A phenylalanine on one strand of the target gave this binding site its character, offering an aromatic ring amid leucines, an isoleucine and a border rich in lysine. The target was a YbaK/aminoacyl-tRNA synthetase-associated domain-containing protein from the Microgenomates group, and the binder was a 66-residue miniprotein. Nothing here was measured: every structure and every effect on binding was a prediction.

Target sequence: MSVYEKIIQLLQDNKIEYQSLEHEPTPTCEDSARVRGTSMDMGAKALICFADKKPILIVLPCSTKLDVKSFKNLFGVKDLRFATSDEVTSLTGLQIGAIPPLGNLFGMPTYIEKSLGTNESVAFNAGDRCKSIIMRYSDYERVCGGIIGQYGQAKAN

Starting binder sequence: DLSEEEFEELIQDLMQDIQDFKKPDIEKLKKAIEYIEKYEKDNGKRRPYRHNKEYYPDLEEYLELQ

Predicted starting complex, target first:
């Protein structure tokens, strides 16, 4: 099964309502928001990092970036680095811009930026740059099972 | 001159942009490479894995395109 099909099965097994969209490739948050007609704040991006050599998935609103220092301090991580493009593909079988915010699909713990939950809905690319899912944030949080915290910061101009 | 900590922050900023599917900032990229090269020159050996430009293939690719 493709990653997209696994996500759909997960949502159906949990009786979760969702909207699926098929569209032109949207590798960036800006492209995705434009095509979906959604805000950058409700868009969820997935960043893959190594925390003391262990792979993790960090989920942020598209309007933010990871605060690396804060994450390291919060969890006592000595070494936090972003995965390379090749490492992302090795861990997920996917290219950058296609990674869903569901680390459980890849055997990685998920860390969810708290401010994402201020939106009623969340939108993301679902294992394919051409396929989006929009769903209730509360349902997303439940099926993800991620660790909620303050991980993001405003993007620099 | 960058401190070791400032260099690490710079590298992670650049790598985050790559995961966002964005071009890294060229001035930041040049600074990071200068730091790596100065370290190699001053110490007569390469930096450990994560700070050597050979181990940042994503960033090296952008340098070659400039």
């Amino acid at each position: 099964m493709s990653v997209y099909e696994k996500i759909i099965q997960l949502l159906q097994d949990n009786k979760i309502e969702y909207q699926s969209l098929e569209h032109e490739p949207t590798p960036t948050c800006e492209d995705s928001a434009r095509v979906r007609g959604t805000s950058m704040d409700m868009g969820a991006k997935a960043l893959i990092c190594f925390a003391d050599k262990k792979p993790i998935l960090i989920v942020l609103p598209c309007s933010t970036k990871l605060d690396v220092k804060s994450f390291k301090n919060l969890f006592g991580v000595k070494d936090l680095r972003f995965a390379t493009s090749d490492e992302v593909t090795s861990l997920t079988g996917l290219q950058i811009g296609a990674i869903p915010p569901l680390g459980n699909l890849f055997g990685m713990p998920t860390y969810i930026e708290k401010s994402l939950g201020t939106n009623e809905s969340v939108a993301f690319n679902a294992g394919d740059r051409c396929k989006s899912i929009i769903m209730r944030y509360s349902d997303y949080e439940r099926v993800c099972g991620g660790i909620i915290g303050q991980y993001g910061q405003a993007k620099a101009n | 001159d960058l401190s070791e900590e400032e260099f690490e922050e710079l590298i992670q900023d650049l790598m985050q942009d790559i995961q966002d599917f964005k071009k890294p900032d060229i001035e930041k990229l040049k600074k990071a490479i200068e730091y790596i090269e100065k370290y190699e020159k001053d110490n007569g050996k390469r930096r450990p894995y994560r700070h050597n430009k050979e181990y940042y293939p994503d960033l090296e690719e952008y340098l070659e395109l400039q």

The binder's first helix lay against that phenylalanine, the target's Phe82, while a later loop approached the target's Asp79 and Arg81. Each mutant was made from the best design so far, the incumbent, and compared with it.

The first mutant had glutamate in place of Gln12 and tyrosine in place of Phe21. Gln12 had rested on the target's Arg81 and Phe82, hydrogen-bonding to the latter's backbone, and Phe21 on target Pro27, Thr28 and Arg129. With both in place, predicted binding stayed about level, and the starting design remained the incumbent. Glu12 traded its contacts for target Val68, while Tyr21 added target Ile96. Gains and losses may have cancelled.

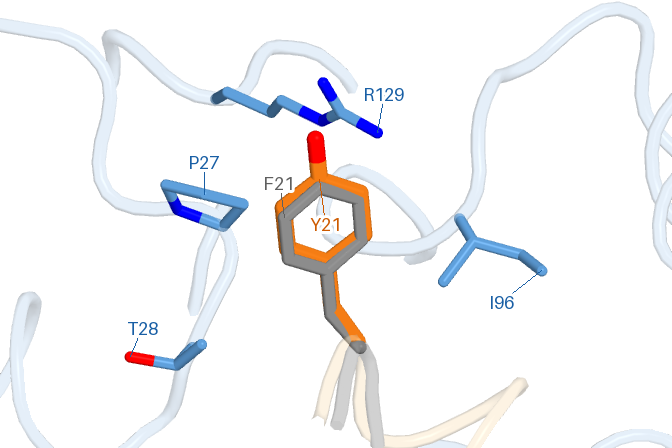
Tyrosine in place of Phe21 near target Pro27, Thr28, Ile96 and Arg129, with the old side chain gray, the new one orange and the target's residues blue. Throughout, dashed lines are the polar contacts of just the one model drawn; the text goes by what most predictions agree on, which may be fewer bonds.

Next came glutamine in place of Met15, which touched target Phe82 and Thr84, and proline in place of Arg50, which formed a salt bridge with target Asp79 but lay against the like-charged Arg81. By computation, the pair appeared to boost binding, and this mutant became the incumbent. Gln15 kept the Phe82 contact. Pro50 nestled against Asp79 and Arg81, and the binder's Tyr49 gained contact with target Lys53 and Asp79. Proline may have stiffened the loop while removing a repulsion, although the credit could not be divided between the substitutions.

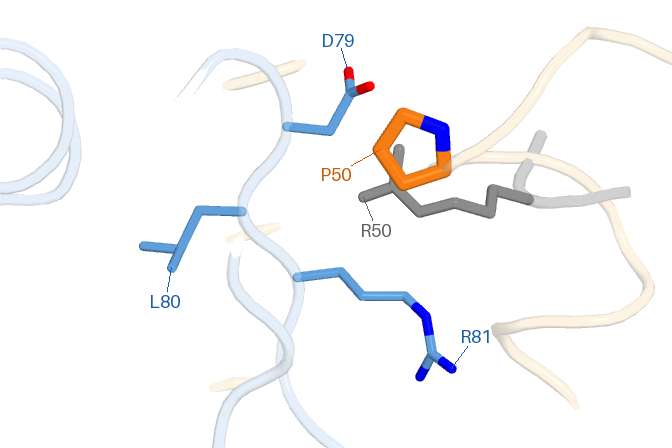
Proline in place of Arg50, with target Asp79, Leu80 and Arg81.

Alanine was then put in place of Gln12, which now leaned on target Val68, and glycine in place of Phe21, which lay on target Pro27, Thr28 and Ile96. The modelled variant probably bound more strongly, and it became the incumbent. Both small residues only grazed the target, so contacts did not explain the gain. Alanine suits a helix and glycine allows tight turns, which may have helped the binder settle.

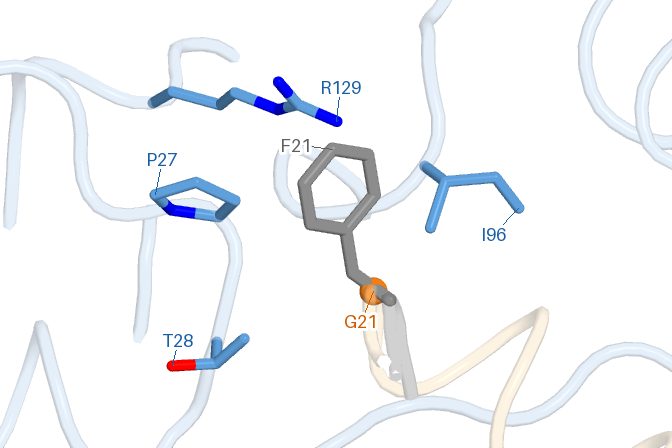
Glycine in place of Phe21, with target Pro27, Thr28, Ile96 and Arg129.

Another mutant combined alanine in place of Glu8, which just brushed target Lys72, with threonine in place of Pro50, the partner of target Asp79 and Arg81. The predicted consequence was greatly weakened binding, and both were discarded. Neither new residue held a steady contact, and the binder's Tyr49 lost target Lys53, Asp79 and a hydrogen bond to Arg81. This suggested that proline had been positioning its neighbor.

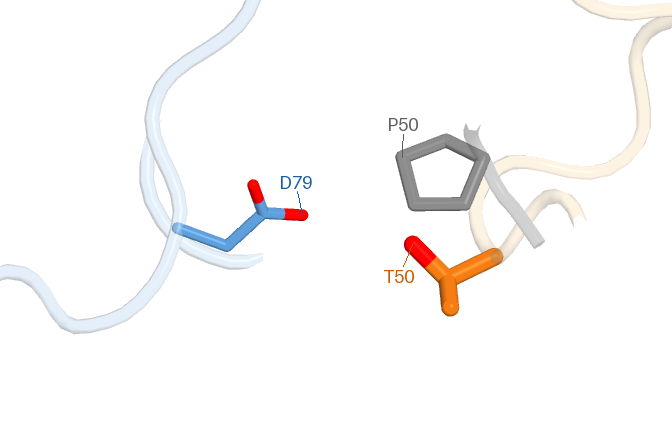
Threonine in place of Pro50 near target Asp79, with the old binder laid onto the new pose.

Glutamate in place of Gln16 was paired with lysine in place of His51. Gln16 sat among the target's Leu47, Lys65, Leu66 and Phe82 and hydrogen-bonded to the Leu66 backbone, whereas His51 had no lasting contact. Owing to the pair, the modelled complex weakened, and the incumbent stood. Glu16 kept the hydrogen bond and formed a salt bridge with target Lys45, but no longer packed on Leu66. Lys51 remained free of the target, and the contacts left the cause unclear.

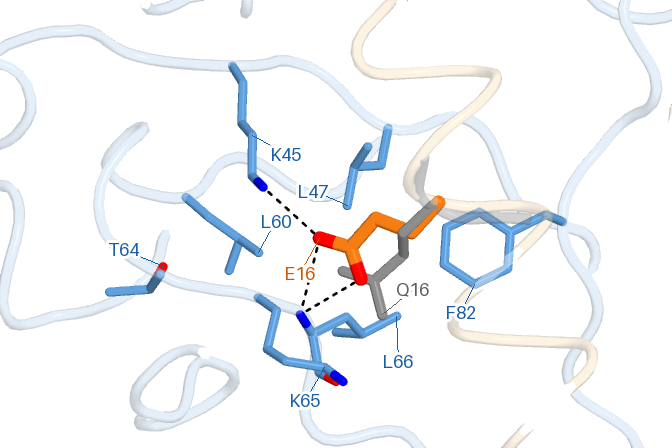
Glutamate in place of Gln16, with target Lys45, Leu47, Lys65, Leu66 and Phe82.

Glycine in place of Ala12 and glutamine in place of Ile18 altered helix residues that only skimmed the target, the former at Val68 and Phe82, the latter at Ser85 and Ile96. With these in place, predicted binding fell steeply, and neither was kept. Contacts changed little, although the binder's Asp58 lost its hydrogen bond to the target's Ser85 backbone. Glycine may have loosened the helix, or the loss of isoleucine may have disturbed the binder's own packing.

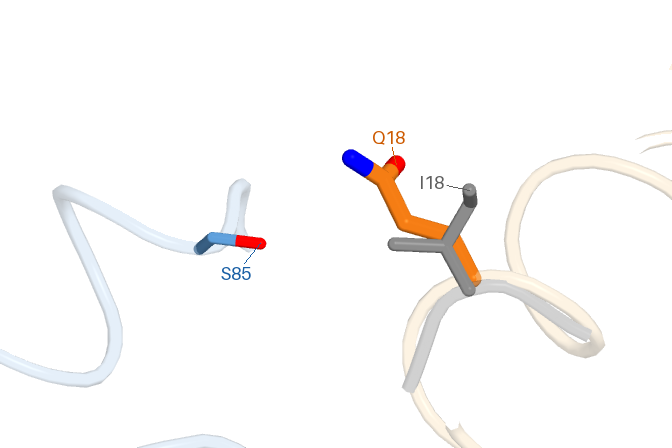
Glutamine in place of Ile18, beside target Ser85.

The next mutant had asparagine in place of Gln16, the residue bonded to the target's Leu66 backbone, and phenylalanine in place of Tyr49, which packed on target Lys53, Asp79 and Arg81 and hydrogen-bonded to Arg81. In the calculation they appeared to compromise binding severely, and were dropped. The shorter Asn16 kept its backbone bond but missed target Leu47 and Phe82, and the binder's Gln19 lost its backbone bonds to target Ile48 and Ala83. Phe49, lacking a hydroxyl, gave up the Arg81 bond and the Asp79 contact. Either substitution could have been costly.

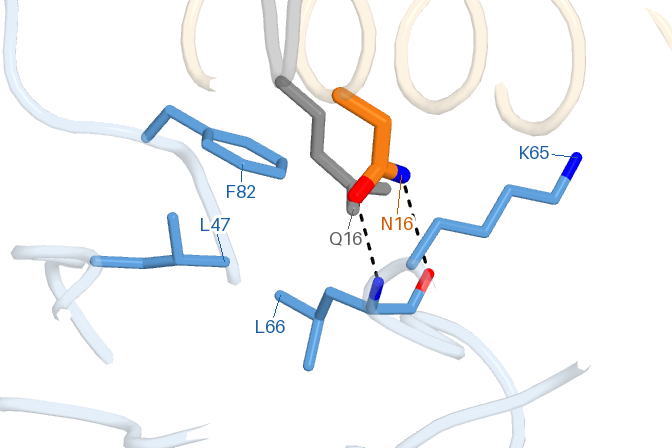
Asparagine in place of Gln16, with target Leu47, Lys65, Leu66 and Phe82.

Glutamine in place of Asp20, a salt-bridge partner of target Lys45, was tried with arginine in place of Pro50, which lay on target Asp79 and Arg81. The modelled variant probably bound far less strongly and was set aside. Gln20 reached target Leu47 and the Ala46 backbone but gave up the charge pair. Arg50 scarcely met Asp79, and the binder's Tyr49 again lost its hold, consistent with a loop that depended on proline.

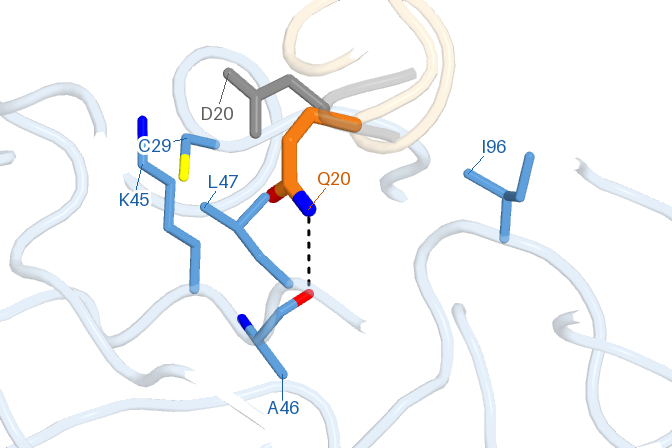
Glutamine in place of Asp20, with target Lys45, Ala46 and Leu47.

Glutamine in place of Glu8, at the fringe near target Lys72, accompanied phenylalanine in place of Tyr55, which rested on target Arg81. The computed consequence was much weaker binding, so the incumbent stayed. Gln8 grazed Lys72 as before, but Phe55 left the target, and the binder's Tyr49 slipped from target Lys53 and Asp79. The hydroxyl of Tyr55 may have helped organize this loop.

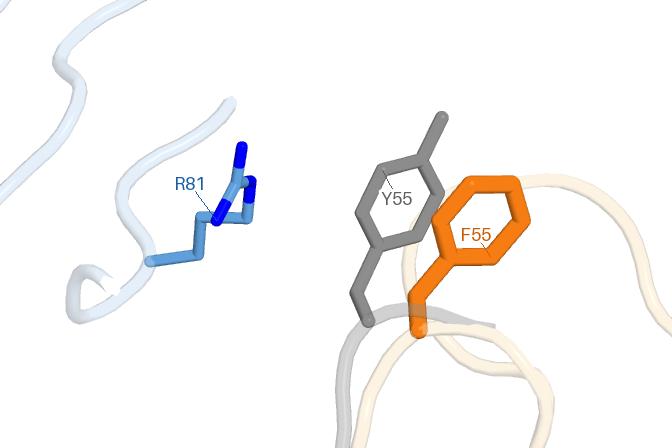
Phenylalanine in place of Tyr55, beside target Arg81.

Glutamate in place of Gln16, between target Leu47 and Lys65, returned alongside tyrosine in place of Glu54, which made no steady contact. With this pair, the predicted complex held about as well as before, and the incumbent was retained. Glu16 again bridged to target Lys45 and kept the Leu66 backbone bond, while Tyr54 found no partner. Glutamate thus seemed tolerable here in some company, perhaps because it preserved glutamine's length.

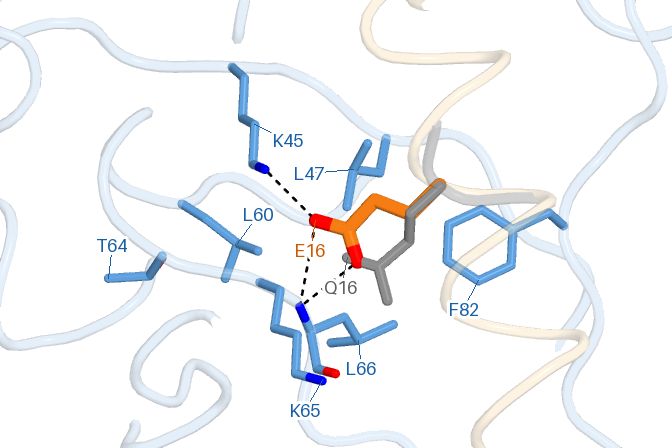
Glutamate in place of Gln16, among target Lys45, Leu47, Lys65, Leu66 and Phe82.

Methionine was put in place of Ala12, which lightly met target Val68 and Phe82, and tyrosine in place of Pro57, which sat on target Thr84. With both in place, predicted binding dropped sharply, and the mutant was rejected. Met12 spread across target Val68, Leu80, Arg81 and Phe82, but Tyr57 lost contact and the binder adopted a different pose. The added bulk at either position may have been incompatible with the earlier fit.

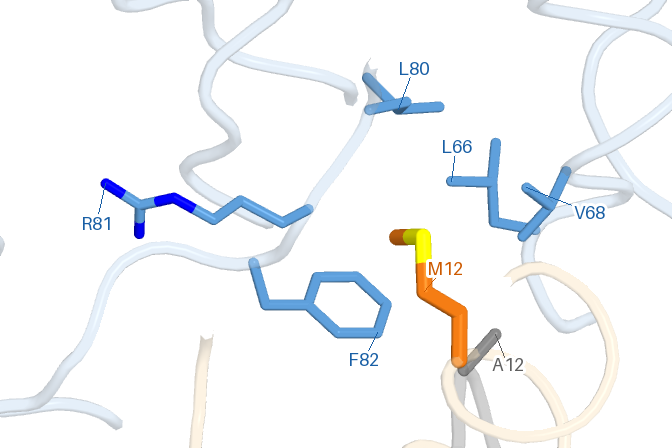
Methionine in place of Ala12, with target Val68, Leu80, Arg81 and Phe82.

Glutamate in place of Gln16, again at the target's Leu66 backbone, was next joined by glutamate in place of Tyr49, whose ring met target Lys53, Asp79 and Arg81. The modelling suggested that binding suffered, and neither was adopted. Glu16 behaved as before, but Glu49 made no stable contact despite the nearby positive charges. Since Glu16 had once been tolerated, suspicion fell on the lost tyrosine, though without proof.

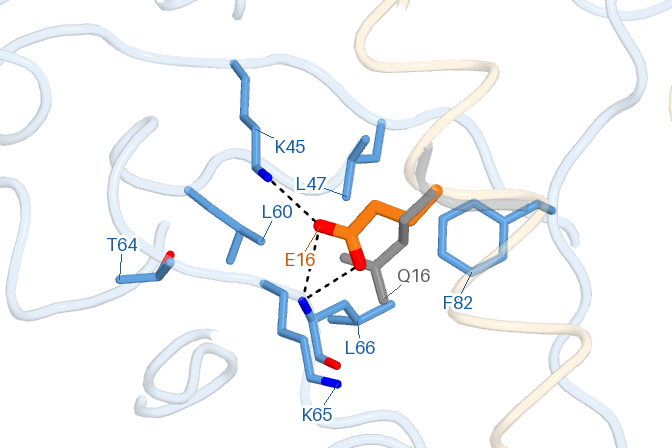
Glutamate in place of Gln16, near target Lys45, Leu47, Lys65 and Phe82.

Isoleucine was placed both at Gln15, which touched target Phe82, and at Asp20, which paired with target Lys45. This variant was expected to bind much less strongly and was not kept. Ile15 still met Phe82 and Ile20 packed on target Lys45 and Leu47, but the salt bridge vanished and the binder's Tyr49 lost contacts. Extra hydrophobic surface apparently did not compensate.

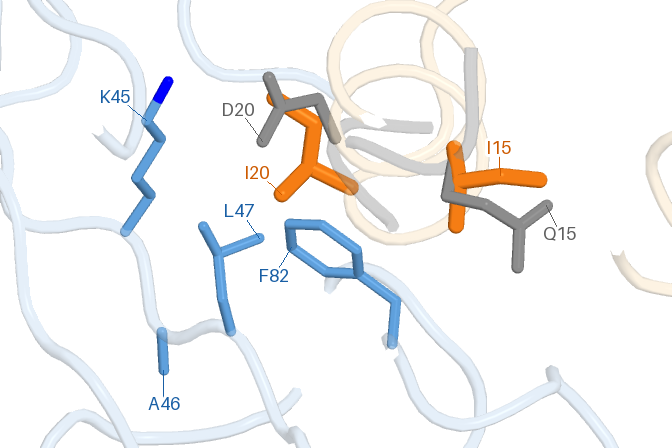
Isoleucine in place of Asp20 and Gln15, with target Lys45, Ala46, Leu47 and Phe82.

Tyrosine in place of Asp13 and serine in place of Lys22 changed residues that formed salt bridges with target Lys65 and Glu30, respectively. The predicted consequence was markedly weakened binding, leaving the incumbent unchanged. Tyr13 merely lay against Lys65, and Ser22 brushed target Thr28. The binder's Asp17 took over the pairing with Lys65, seemingly without making up for the original bridges.

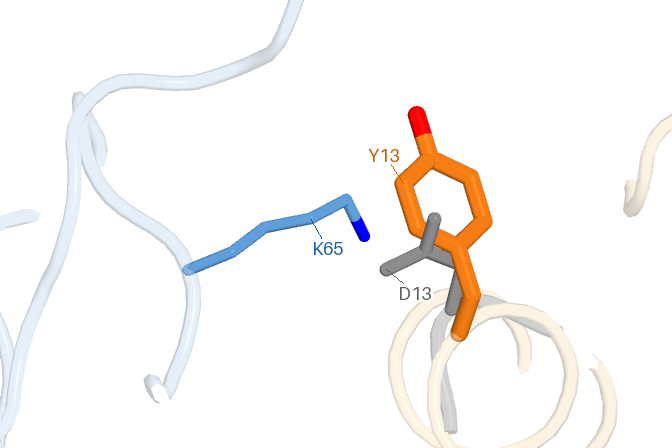
Tyrosine in place of Asp13, beside target Lys65.

Methionine in place of Gly21, which hovered by target Pro27, Thr28 and Ile96, came with phenylalanine in place of Tyr49, the hydrogen-bond partner of target Arg81. Owing to these substitutions, the computed complex weakened greatly, and they were abandoned. Met21 packed on Pro27 and Ile96, but Phe49 barely reached target Lys53 and the binder's Pro50 lost Arg81. The missing hydroxyl was again a plausible cause.

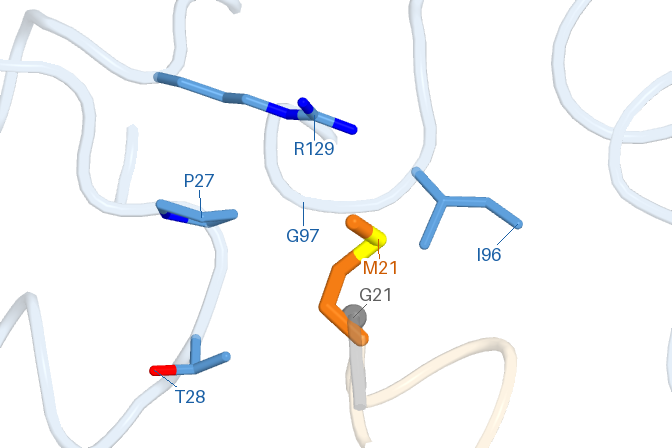
Methionine in place of Gly21, with target Pro27, Thr28 and Ile96.

Methionine in place of Gln19 was combined with lysine in place of the lightly engaged Gly21. Gln19 lay among target Leu47, Ile48 and Ile96 and hydrogen-bonded to the backbones of target Ile48 and Ala83. With these in place, predicted binding fell a long way, and the incumbent remained. The pose shifted, leaving Met19 on target Leu47 and Phe82 and Lys21 on target Thr28. Methionine could not reproduce the amide's hydrogen bonds, which had probably fixed the helix in position.

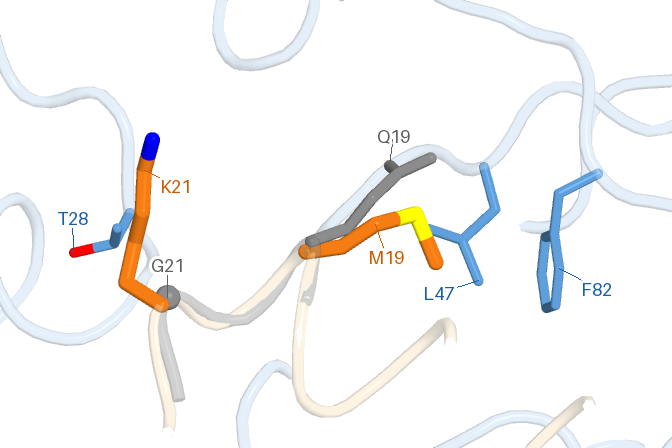
Methionine in place of Gln19 and lysine in place of Gly21 near target Thr28, Leu47 and Phe82, with the old binder laid onto the new pose.

Lysine in place of Gln16 and phenylalanine in place of Gln19 replaced the amides bonded to the target's backbone at Leu66, Ile48 and Ala83. By prediction, they appeared to compromise binding badly, and were discarded. No reliable pose emerged, so new contacts could not be assigned. A positive charge near target Lys45 and Lys65, or a ring unable to satisfy the backbone, could have been responsible.

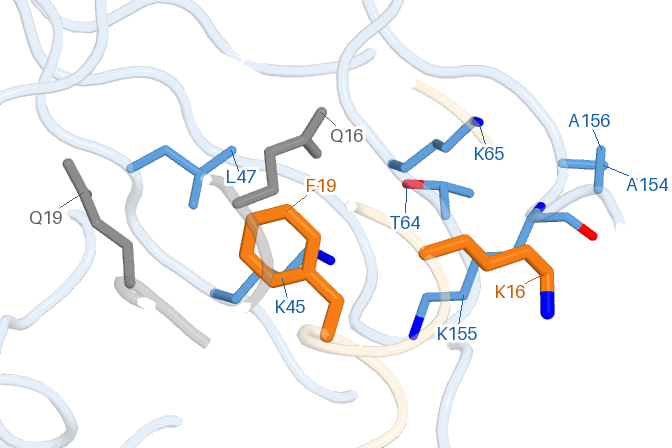
Phenylalanine in place of Gln19 and lysine in place of Gln16 near target Lys45, Leu47 and Lys65, with the variant laid onto the earlier design's pose.

Asparagine was put in place of both Asp13, paired with target Lys65, and Gln19, bonded to target Ile48 and Ala83. The modelled variant probably bound far more weakly and was rejected. Its placement was too uncertain to yield contacts. Chemically, Asn13 lacked the charge for a salt bridge, and Asn19 may have been too short to reach the target's backbone.

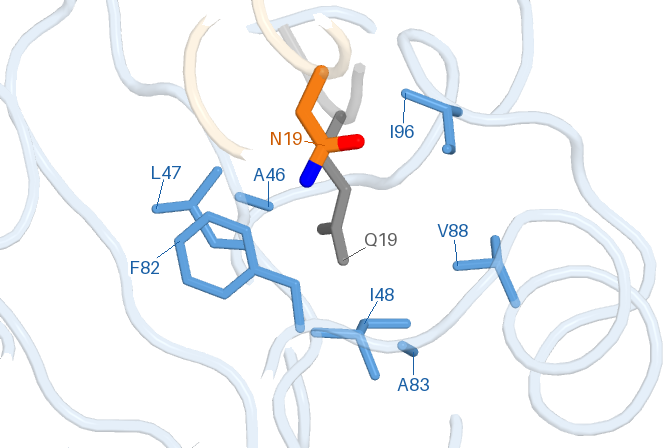
Asparagine in place of Gln19, with target Leu47, Ile48, Ala83 and Ile96.

Lysine in place of Glu5 and histidine in place of Asp20 replaced acids paired with target Lys69 and Lys45, respectively. The predicted consequence was a large loss of binding, and the incumbent held. Lys5 faced a like charge at Lys69. His20 touched target Thr28, Cys29 and Lys45 and bonded to the Cys29 backbone, but formed no salt bridge. Poorer charge matching was the likely explanation.

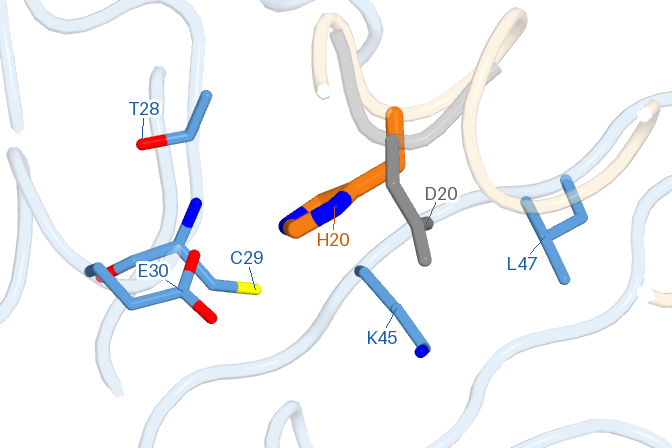
Histidine in place of Asp20, with target Thr28, Cys29 and Lys45.

The best design overall therefore carried alanine in place of Gln12, glutamine in place of Met15, glycine in place of Phe21 and proline in place of Arg50. It was predicted to bind far better than the starting design, with a confidently modelled interface.

Final binder sequence: DLSEEEFEELIADLQQDIQDGKKPDIEKLKKAIEYIEKYEKDNGKRRPYPHNKEYYPDLEEYLELQ

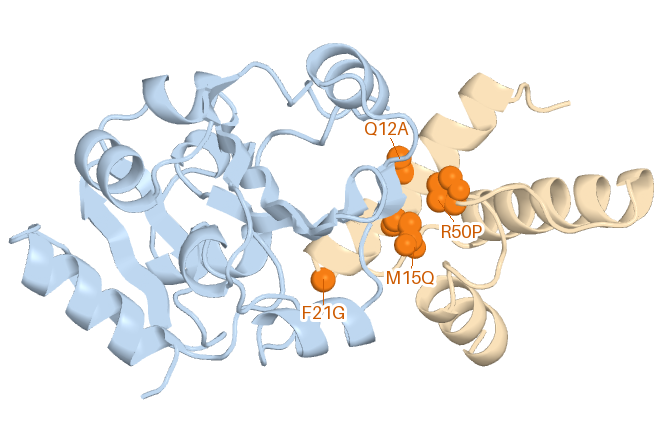
The whole final complex, with the target pale blue, the binder pale orange and the side chains that differ from the start as orange spheres.

Because substitutions came in pairs, the lessons for single positions remained inferences. The predictions favored a helix anchored by glutamines long enough to reach the target's backbone, Gln19 at Ile48 and Ala83 and Gln16 at Leu66, with glutamate sometimes tolerated at position 16. They favored acids at binder positions 5, 13 and 20, facing target Lys69, Lys65 and Lys45, and a lysine at 22 opposite target Glu30. Around the target's Arg81 they preferred the binder's Pro50 with Tyr49 and Tyr55, hydroxyls intact, while binder Pro57 and Asp58 met target Thr84 and Ser85. Alanine at 12, glutamine at 15 and glycine at 21 sufficed in the best design. What the predictions disfavored was shortening the anchoring glutamines, removing the paired charges, replacing the loop proline, or trading well-placed polar groups for hydrophobic bulk.